Researcher: One arginine on our target, ScpB from Legionellales, is touched by both helices of the starting minibinder.

The target sequence is MNHSPDELKLILEALIMSQTKPVKLKELQAAFVSKPLLADIRAALQALAHDYAHRAIELKEHAQGFCFQTKPCYQTWIWRLNSDTPSHDSRALIETLSIIAYQQPVTRADIEAIRGVSVSSNMIKTLLERDWIKLSGYKTVAGKAALYVTTSEFLRHFNLTSLQDLPKLPSSSPKPVINATTPEPIYE

The starting binder is SLSVEEEFDAAIEKVEEAMEELEKSGDDSEDAAELMQALFQYRKILLMQQIQYRLERAAEANQ

Predicted structure:
């Protein structure tokens, strides 16, 4: 059974909206008995994304798949509604997360060695609760020290397509990088 | 001249101060929301770059 482009678009919208997690392209394809071409699904997803150009939500492709999310410019109101703002993420929390991202898989002891201070169990618990890190295994040589890695939710929340998108510094001239390039508007 | 760590600390403090001022202003405009989002992203980048720098230094010291 073949679907028209408009029909395909509406089915994809419903499929993505029905899920609490991003949906991969092949998962979308698998929902159809006819198995539309991946190119046709992508074209329909592009048309669907265009339909939301003037809405407060957007269709976004992450490493873990497609999802609808609120546009970043509304983030301040959303934080106030929830009474919990990301501006309260401590430097220590982001530093610990960064060490895991760059050096994974790592133990708490590995993190502490790099930070030069102890890492609280509450900090690890917070990262686990947010699903930004997960247990990957145990270091057998040091007994049963837990090994931590980042998750696909970490990539999604931090707007990274992959771990290769993590910031890098040239070792010969390490400075804070000020993004001097403003994104040019996309003319439509 | 400031050390690399001090340059990162200064840049992060400046961003955090701007975020605090913007929150205190109560500005609900779309421009203010866009600025806050940009400050969030920049703060994350600075913190990650600072950690990347420390990791590079640690690797060099162990050679």
């Amino acid at each position: 059974m073949n679907h028209s482009p408009d029909e395909l678009k509406l089915i994809l919208e419903a499929l993505i909206m029905s899920q609490t997690k991003p949906v991969k392209l092949k998962e979308l394809q698998a929902a159809f008995v006819s198995k539309p071409l991946l190119a046709d699904i992508r074209a329909a997803l592009q048309a669907l994304a265009h339909d939301y150009a003037h809405r407060a939500i957007e269709l976004k492709e992450h490493a873990q798949g497609f999802c609808f999310q609120t546009k970043p410019c509304y983030q301040t109101w959303i934080w106030r509604l929830n009474s919990d703002t990301p501006s309260h993420d401590s430097r220590a929390l982001i530093e610990t997360l960064s060490i895991i991202a760059y050096q994974q898989p790592v133990t708490r002891a590995d993190i502490e060695a790099i930070r030069g201070v102890s890492v609280s169990s509450n900090m690890i618990k917070t990262l686990l609760e947010r699903d930004w890190i997960k247990l990957s295994g145990y270091k057998t040589v040091a007994g049963k020290a837990a090994l931590y890695v980042t998750t696909s939710e970490f990539l999604r929340h931090f707007n990274l397509t992959s771990l290769q998108d993590l910031p890098k510094l040239p070792s010969s001239s390490p400075k804070p990088v000020i993004n001097a390039t403003t994104p040019e508007p996309i003319y439509e | 001249s400031l050390s690399v760590e001090e340059e990162f600390d200064a840049a992060i403090e400046k961003v955090e101060e701007a975020m605090e001022e913007l929150e205190k202003s109560g500005d609900d405009s779309e421009d203010a929301a866009e600025l806050m989002q940009a400050l969030f992203q920049y703060r994350k980048i600075l913190l990650m770059q600072q950690i990347q720098y420390r990791l590079e230094r640690a690797a060099e010291a162990n050679q």

How do they fit together?

Modeller: That arginine, R91, meets binder I12, E16 and L47. The binder's second helix runs along the target's I94, S98 and Y102, while its first lies against the loop around P176. All structures and effects on binding here are computed, not measured. Each trial is compared with the parent, the best design so far.

Researcher: What do E23→N and I51→V do to the binder?

Modeller: Predicted binding is stronger, and this becomes the parent. V51 keeps isoleucine's contacts with target E95, S98 and I99 and adds Y102, perhaps because a smaller side chain lets the helix settle closer. Position 23 only grazes the target either way, but the edits' shares can't be separated.

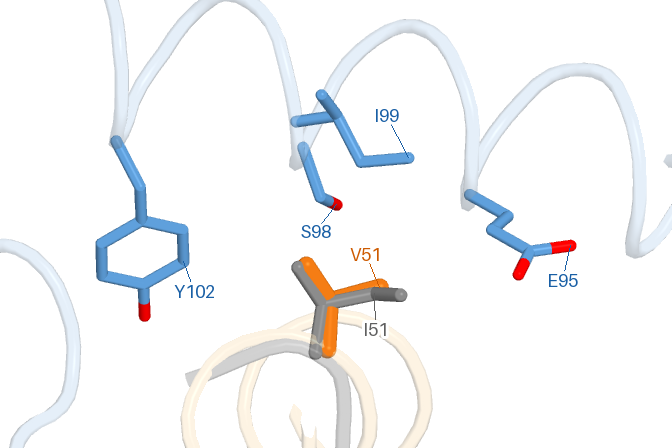
I51→V beside target E95, S98, I99 and Y102, with the old side chain gray, the new one orange and the target's residues blue. In every panel, a dashed line is a polar contact in that particular model; the discussion ignores those that don't recur across predictions.

Researcher: And V4→M, E13→D and A38→M?

Modeller: Predicted binding is about the same, so the parent stays. M4 trades target P174 for K175, D13 forms a salt bridge with R91, and M38 finds no lasting partner. Binder A11 loses P176, so gains and losses may cancel.

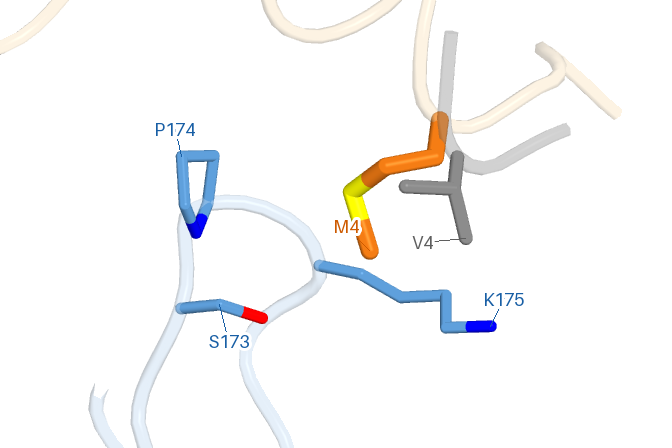
V4→M near target S173, P174 and K175.

Researcher: What about Q37→I with R54→H?

Modeller: This is expected to be a much weaker binder, and it is dropped. No reliable pose emerges. Q37 only brushed the target, whereas R54 formed a salt bridge with its E95. Histidine is shorter and mostly uncharged, so losing that bridge is a plausible, unisolated cause.

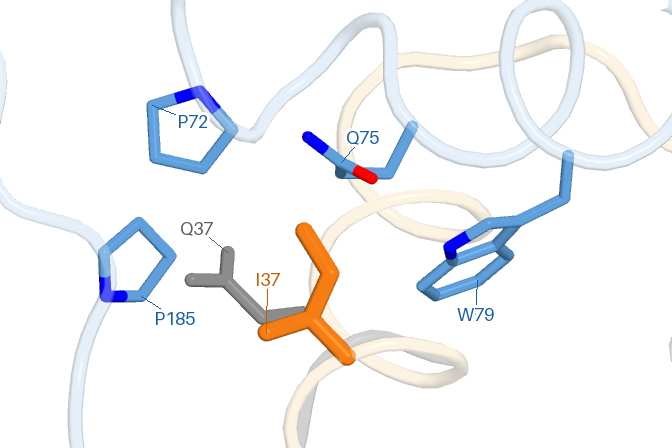
Q37→I laid onto the parent's pose, near target P72, Q75, W79 and P185.

Researcher: How do L47→I and M48→F fare?

Modeller: The pair gives stronger predicted binding and is kept. I47 adds target E95 to leucine's contacts with R91 and I94. M48 touched F158 and P167, while F48 reaches I94, S98, Y102, F154, L166 and P167. A broad ring plausibly suits this largely nonpolar pocket, though either edit could contribute.

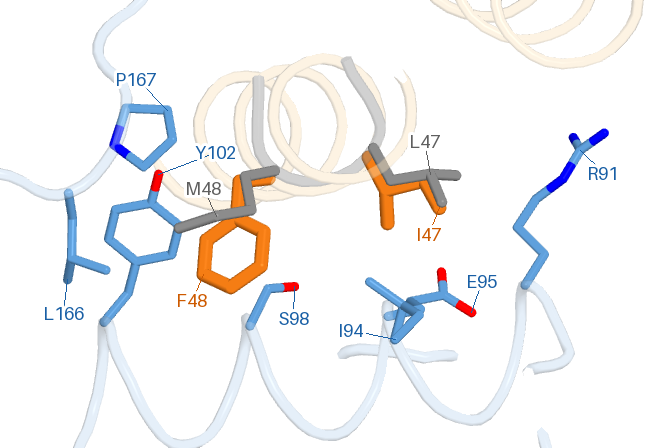
M48→F and L47→I among target R91, I94, E95, S98, Y102, L166 and P167.

Researcher: Suppose we make E16→D and L22→V.

Modeller: Predicted binding hardly moves, and neither is kept. The shorter D16 loses the salt bridge to target R91, and V22 merely skims R80. Binder Q50 gains a hydrogen bond to R91, which may compensate.

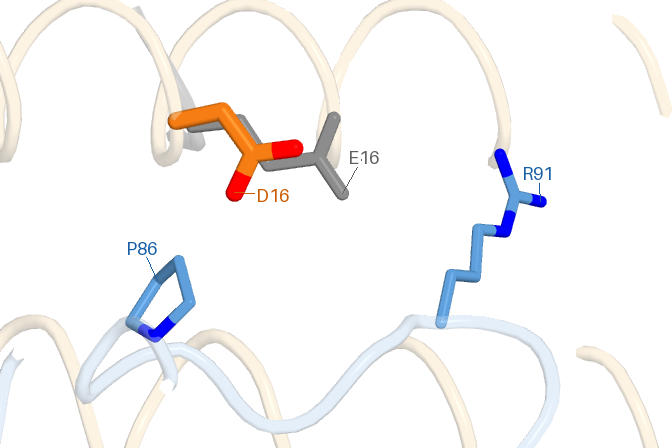
E16→D near target P86 and R91.

Researcher: What happens with F48→S and V51→N?

Modeller: Predicted binding is far weaker, with no dependable pose, so the parent stands. Both residues lay against target S98 and Y102, amid nonpolar side chains. Polar replacements there would probably shed water without finding good hydrogen-bond partners.

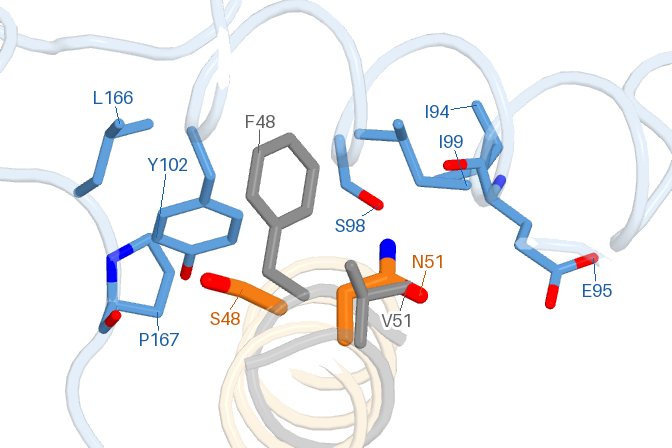
F48→S and V51→N laid onto the parent's pose, near target I94, S98, I99, Y102 and P167.

Researcher: And F40→M with F48→A?

Modeller: Predicted binding is roughly unchanged, and the parent stays. A48 retains only target P167, while M40 reaches W79, where F40 had no steady partner. That gain might offset the emptied pocket, but the contacts don't fully explain it. Losing the ring alone therefore seems insufficient to explain the previous trial.

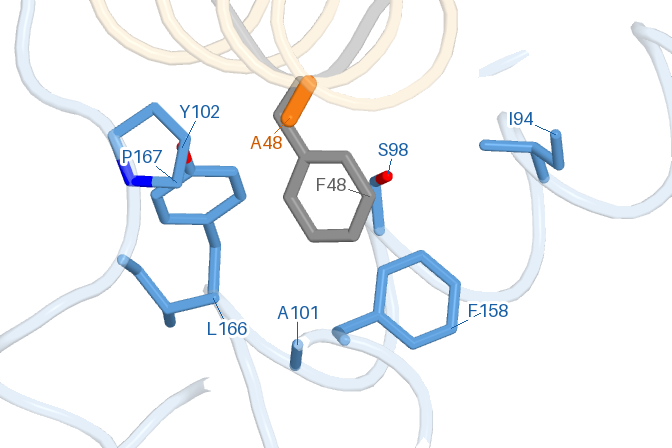
F48→A amid target I94, S98, Y102, F158, L166 and P167.

Researcher: What of L35→F, L46→M and I47→L?

Modeller: That design is expected to be a weaker binder and is set aside. F35 loses leucine's contact with target I186, M46 loses a light touch on P176, and L47 gives up E95. Each remains hydrophobic, so shape probably matters, though no single edit can be blamed.

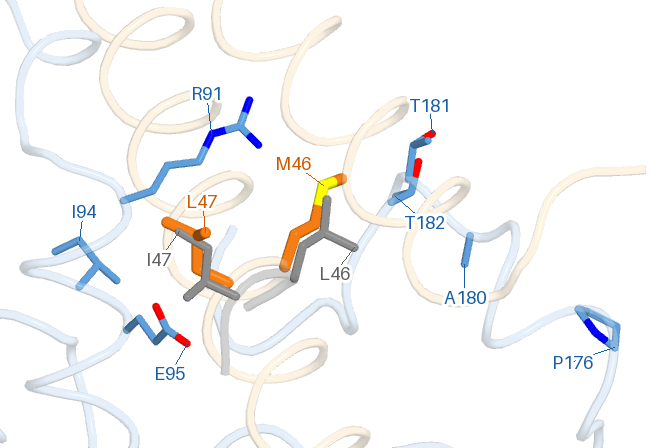
I47→L and L46→M, with target R91, I94, E95 and P176.

Researcher: How about A11→V and F40→L?

Modeller: They leave predicted binding much as it was and aren't kept. V11 touches the same target residues as alanine, P176 and I178. L40 reaches W79, as methionine did, without an evident net gain.

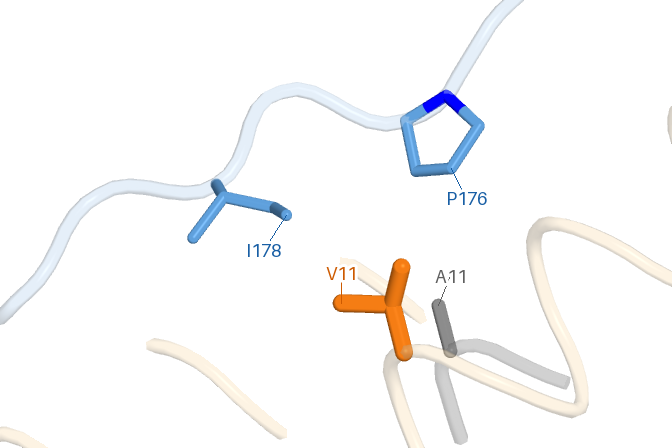
A11→V against target P176 and I178.

Researcher: What do F40→Q and E56→Q bring?

Modeller: We get what is expected to be a stronger binder, and a new parent. Q40 lies against target W79, and binder F48 adds F158. Position 56 skims L169 before and after. Since methionine and leucine also reached W79, that contact alone seems an unlikely explanation. Glutamine's polarity at 40, or the charge removed at 56, may matter.

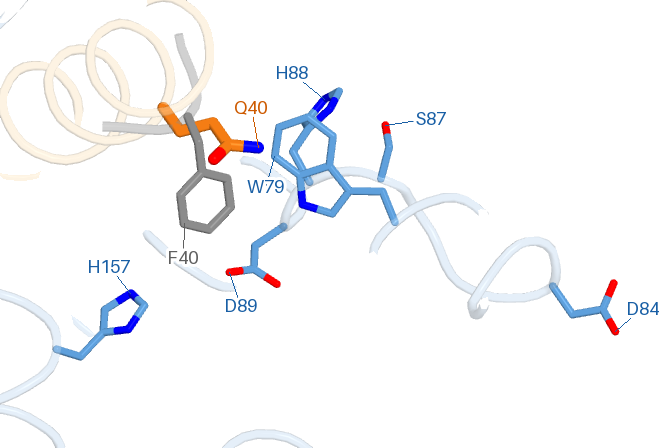
F40→Q near target W79, S87, D89 and H157.

Researcher: And F48→Y with L55→I?

Modeller: Predicted binding is much weaker, so both are discarded. I55 keeps leucine's target partners, Y102, Q103 and I114. Y48 holds I94, S98 and P167 but loses L97, Y102, F154, F158 and L166. The pocket probably accommodates the added hydroxyl poorly.

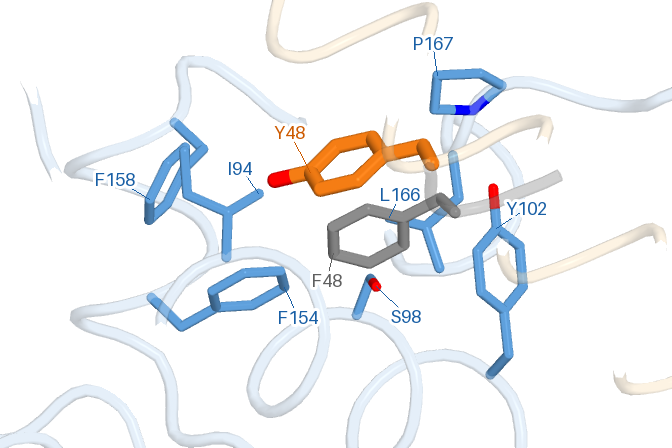
F48→Y among target I94, S98, Y102, F154, F158, L166 and P167.

Researcher: What about A33→G, L55→I and A58→L?

Modeller: Together they give stronger predicted binding and form the new parent. L58 reaches target I114, which alanine didn't, and binder R54 now touches it too, plausibly covering more nonpolar surface. G33 loosens alanine's contact with C73. I55 again keeps its partners, and its presence here points to Y48 as the previous trial's likelier problem.

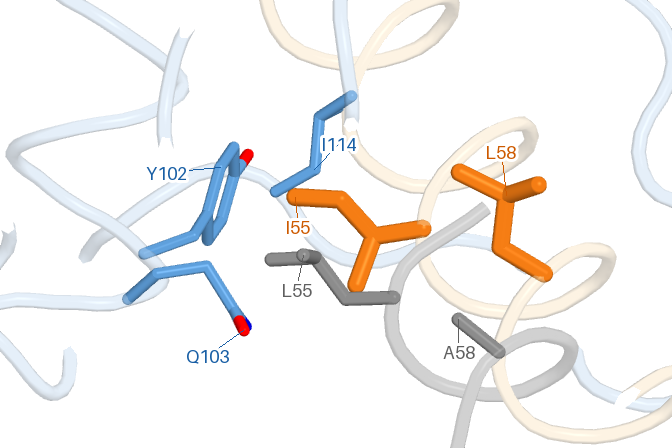
L55→I and A58→L beside target Y102, Q103 and I114.

Researcher: How do Q37→Y and Q52→Y compare?

Modeller: Predicted binding is about level, so the parent remains. Y37 keeps target P72 and Q75 and adds a hydrogen bond to N159. Y52 still rests on Y102, K168 and L169 but loses glutamine's hydrogen bond to the L169 backbone. One bond may offset the other.

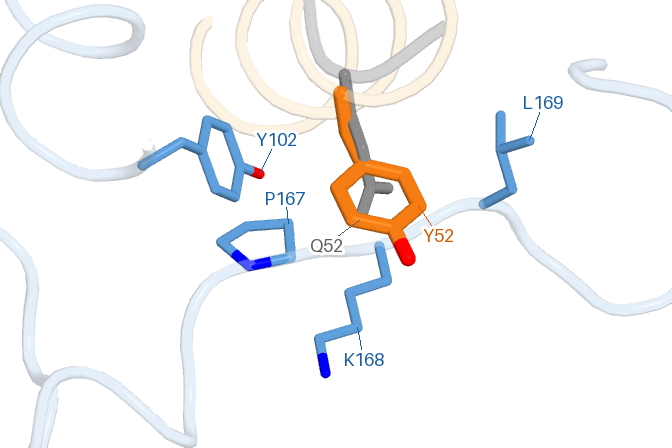
Q52→Y beside target Y102, P167, K168 and L169.

Researcher: And E34→N with R43→W?

Modeller: There is little change in predicted binding, and neither carries forward. N34 loses target P72 but hydrogen-bonds to the C73 backbone. R43 bonded to the D89 backbone while sitting near the like-charged R91. W43 exchanges both features for packing against D89, S90, R91 and I94, apparently an even trade.

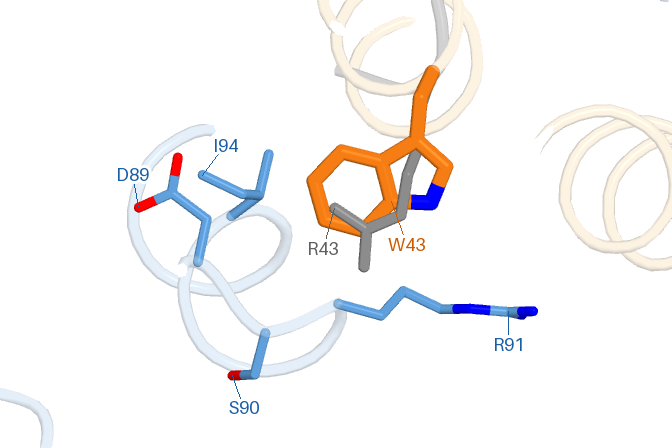
R43→W against target D89, S90, R91 and I94.

Researcher: What about D28→E with E34→N?

Modeller: Predicted binding stays similar, and the parent is retained. E28 still touches target W77 but loses aspartate's salt bridge with R80, perhaps because its extra length misplaces the charge. N34 again bonds to the C73 backbone.

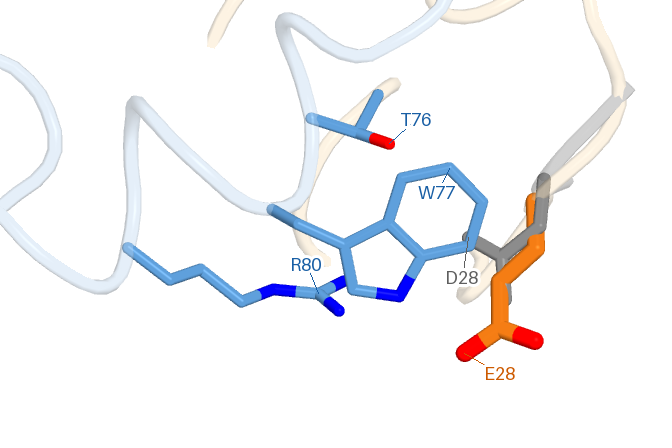
D28→E near target T76, W77 and R80.

Researcher: Which design comes out best overall?

Modeller: The current parent, carrying E23→N, A33→G, F40→Q, L47→I, M48→F, I51→V, L55→I, E56→Q and A58→L. It is expected to be a much stronger binder than the starting design, and its modelled interface is confident.

Its sequence is SLSVEEEFDAAIEKVEEAMEELNKSGDDSEDAGELMQALQQYRKILIFQQVQYRIQRLAEANQ

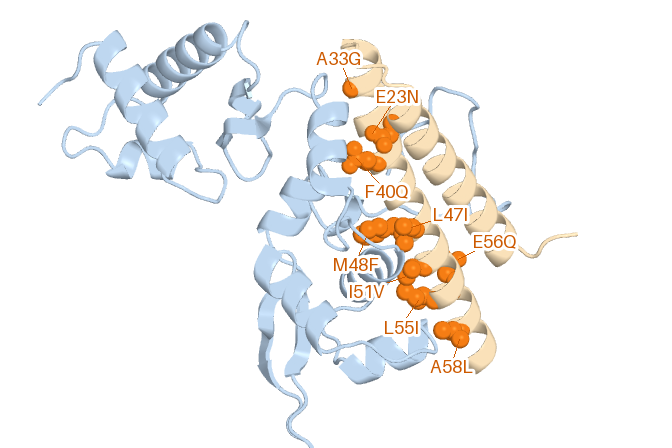
The final complex, with the target pale blue, the binder pale orange and side chains that differ from the start as orange spheres.

Researcher: So what does this target want from a binder?

Modeller: The predictions favor a nonpolar face on the second helix. Binder I47 and V51 sit against the target helix bearing I94 and S98, F48 fills the pocket by Y102, F154 and L166, and I55 and L58 cover I114. Alanine at 48 was tolerated alongside M40, so the ring isn't indispensable.

Around that core, they favor binder R54 paired with target E95, Q40 against W79 and a neutral Q56. Binder acids also meet target R91 and R80, though designs losing one such bridge held level.

They argue against polar groups at binder 48 and 51, giving up the positive charge at 54, and reshaping 35, 46 and 47 together. Because the edits came in groups, each single-position preference remains an inference.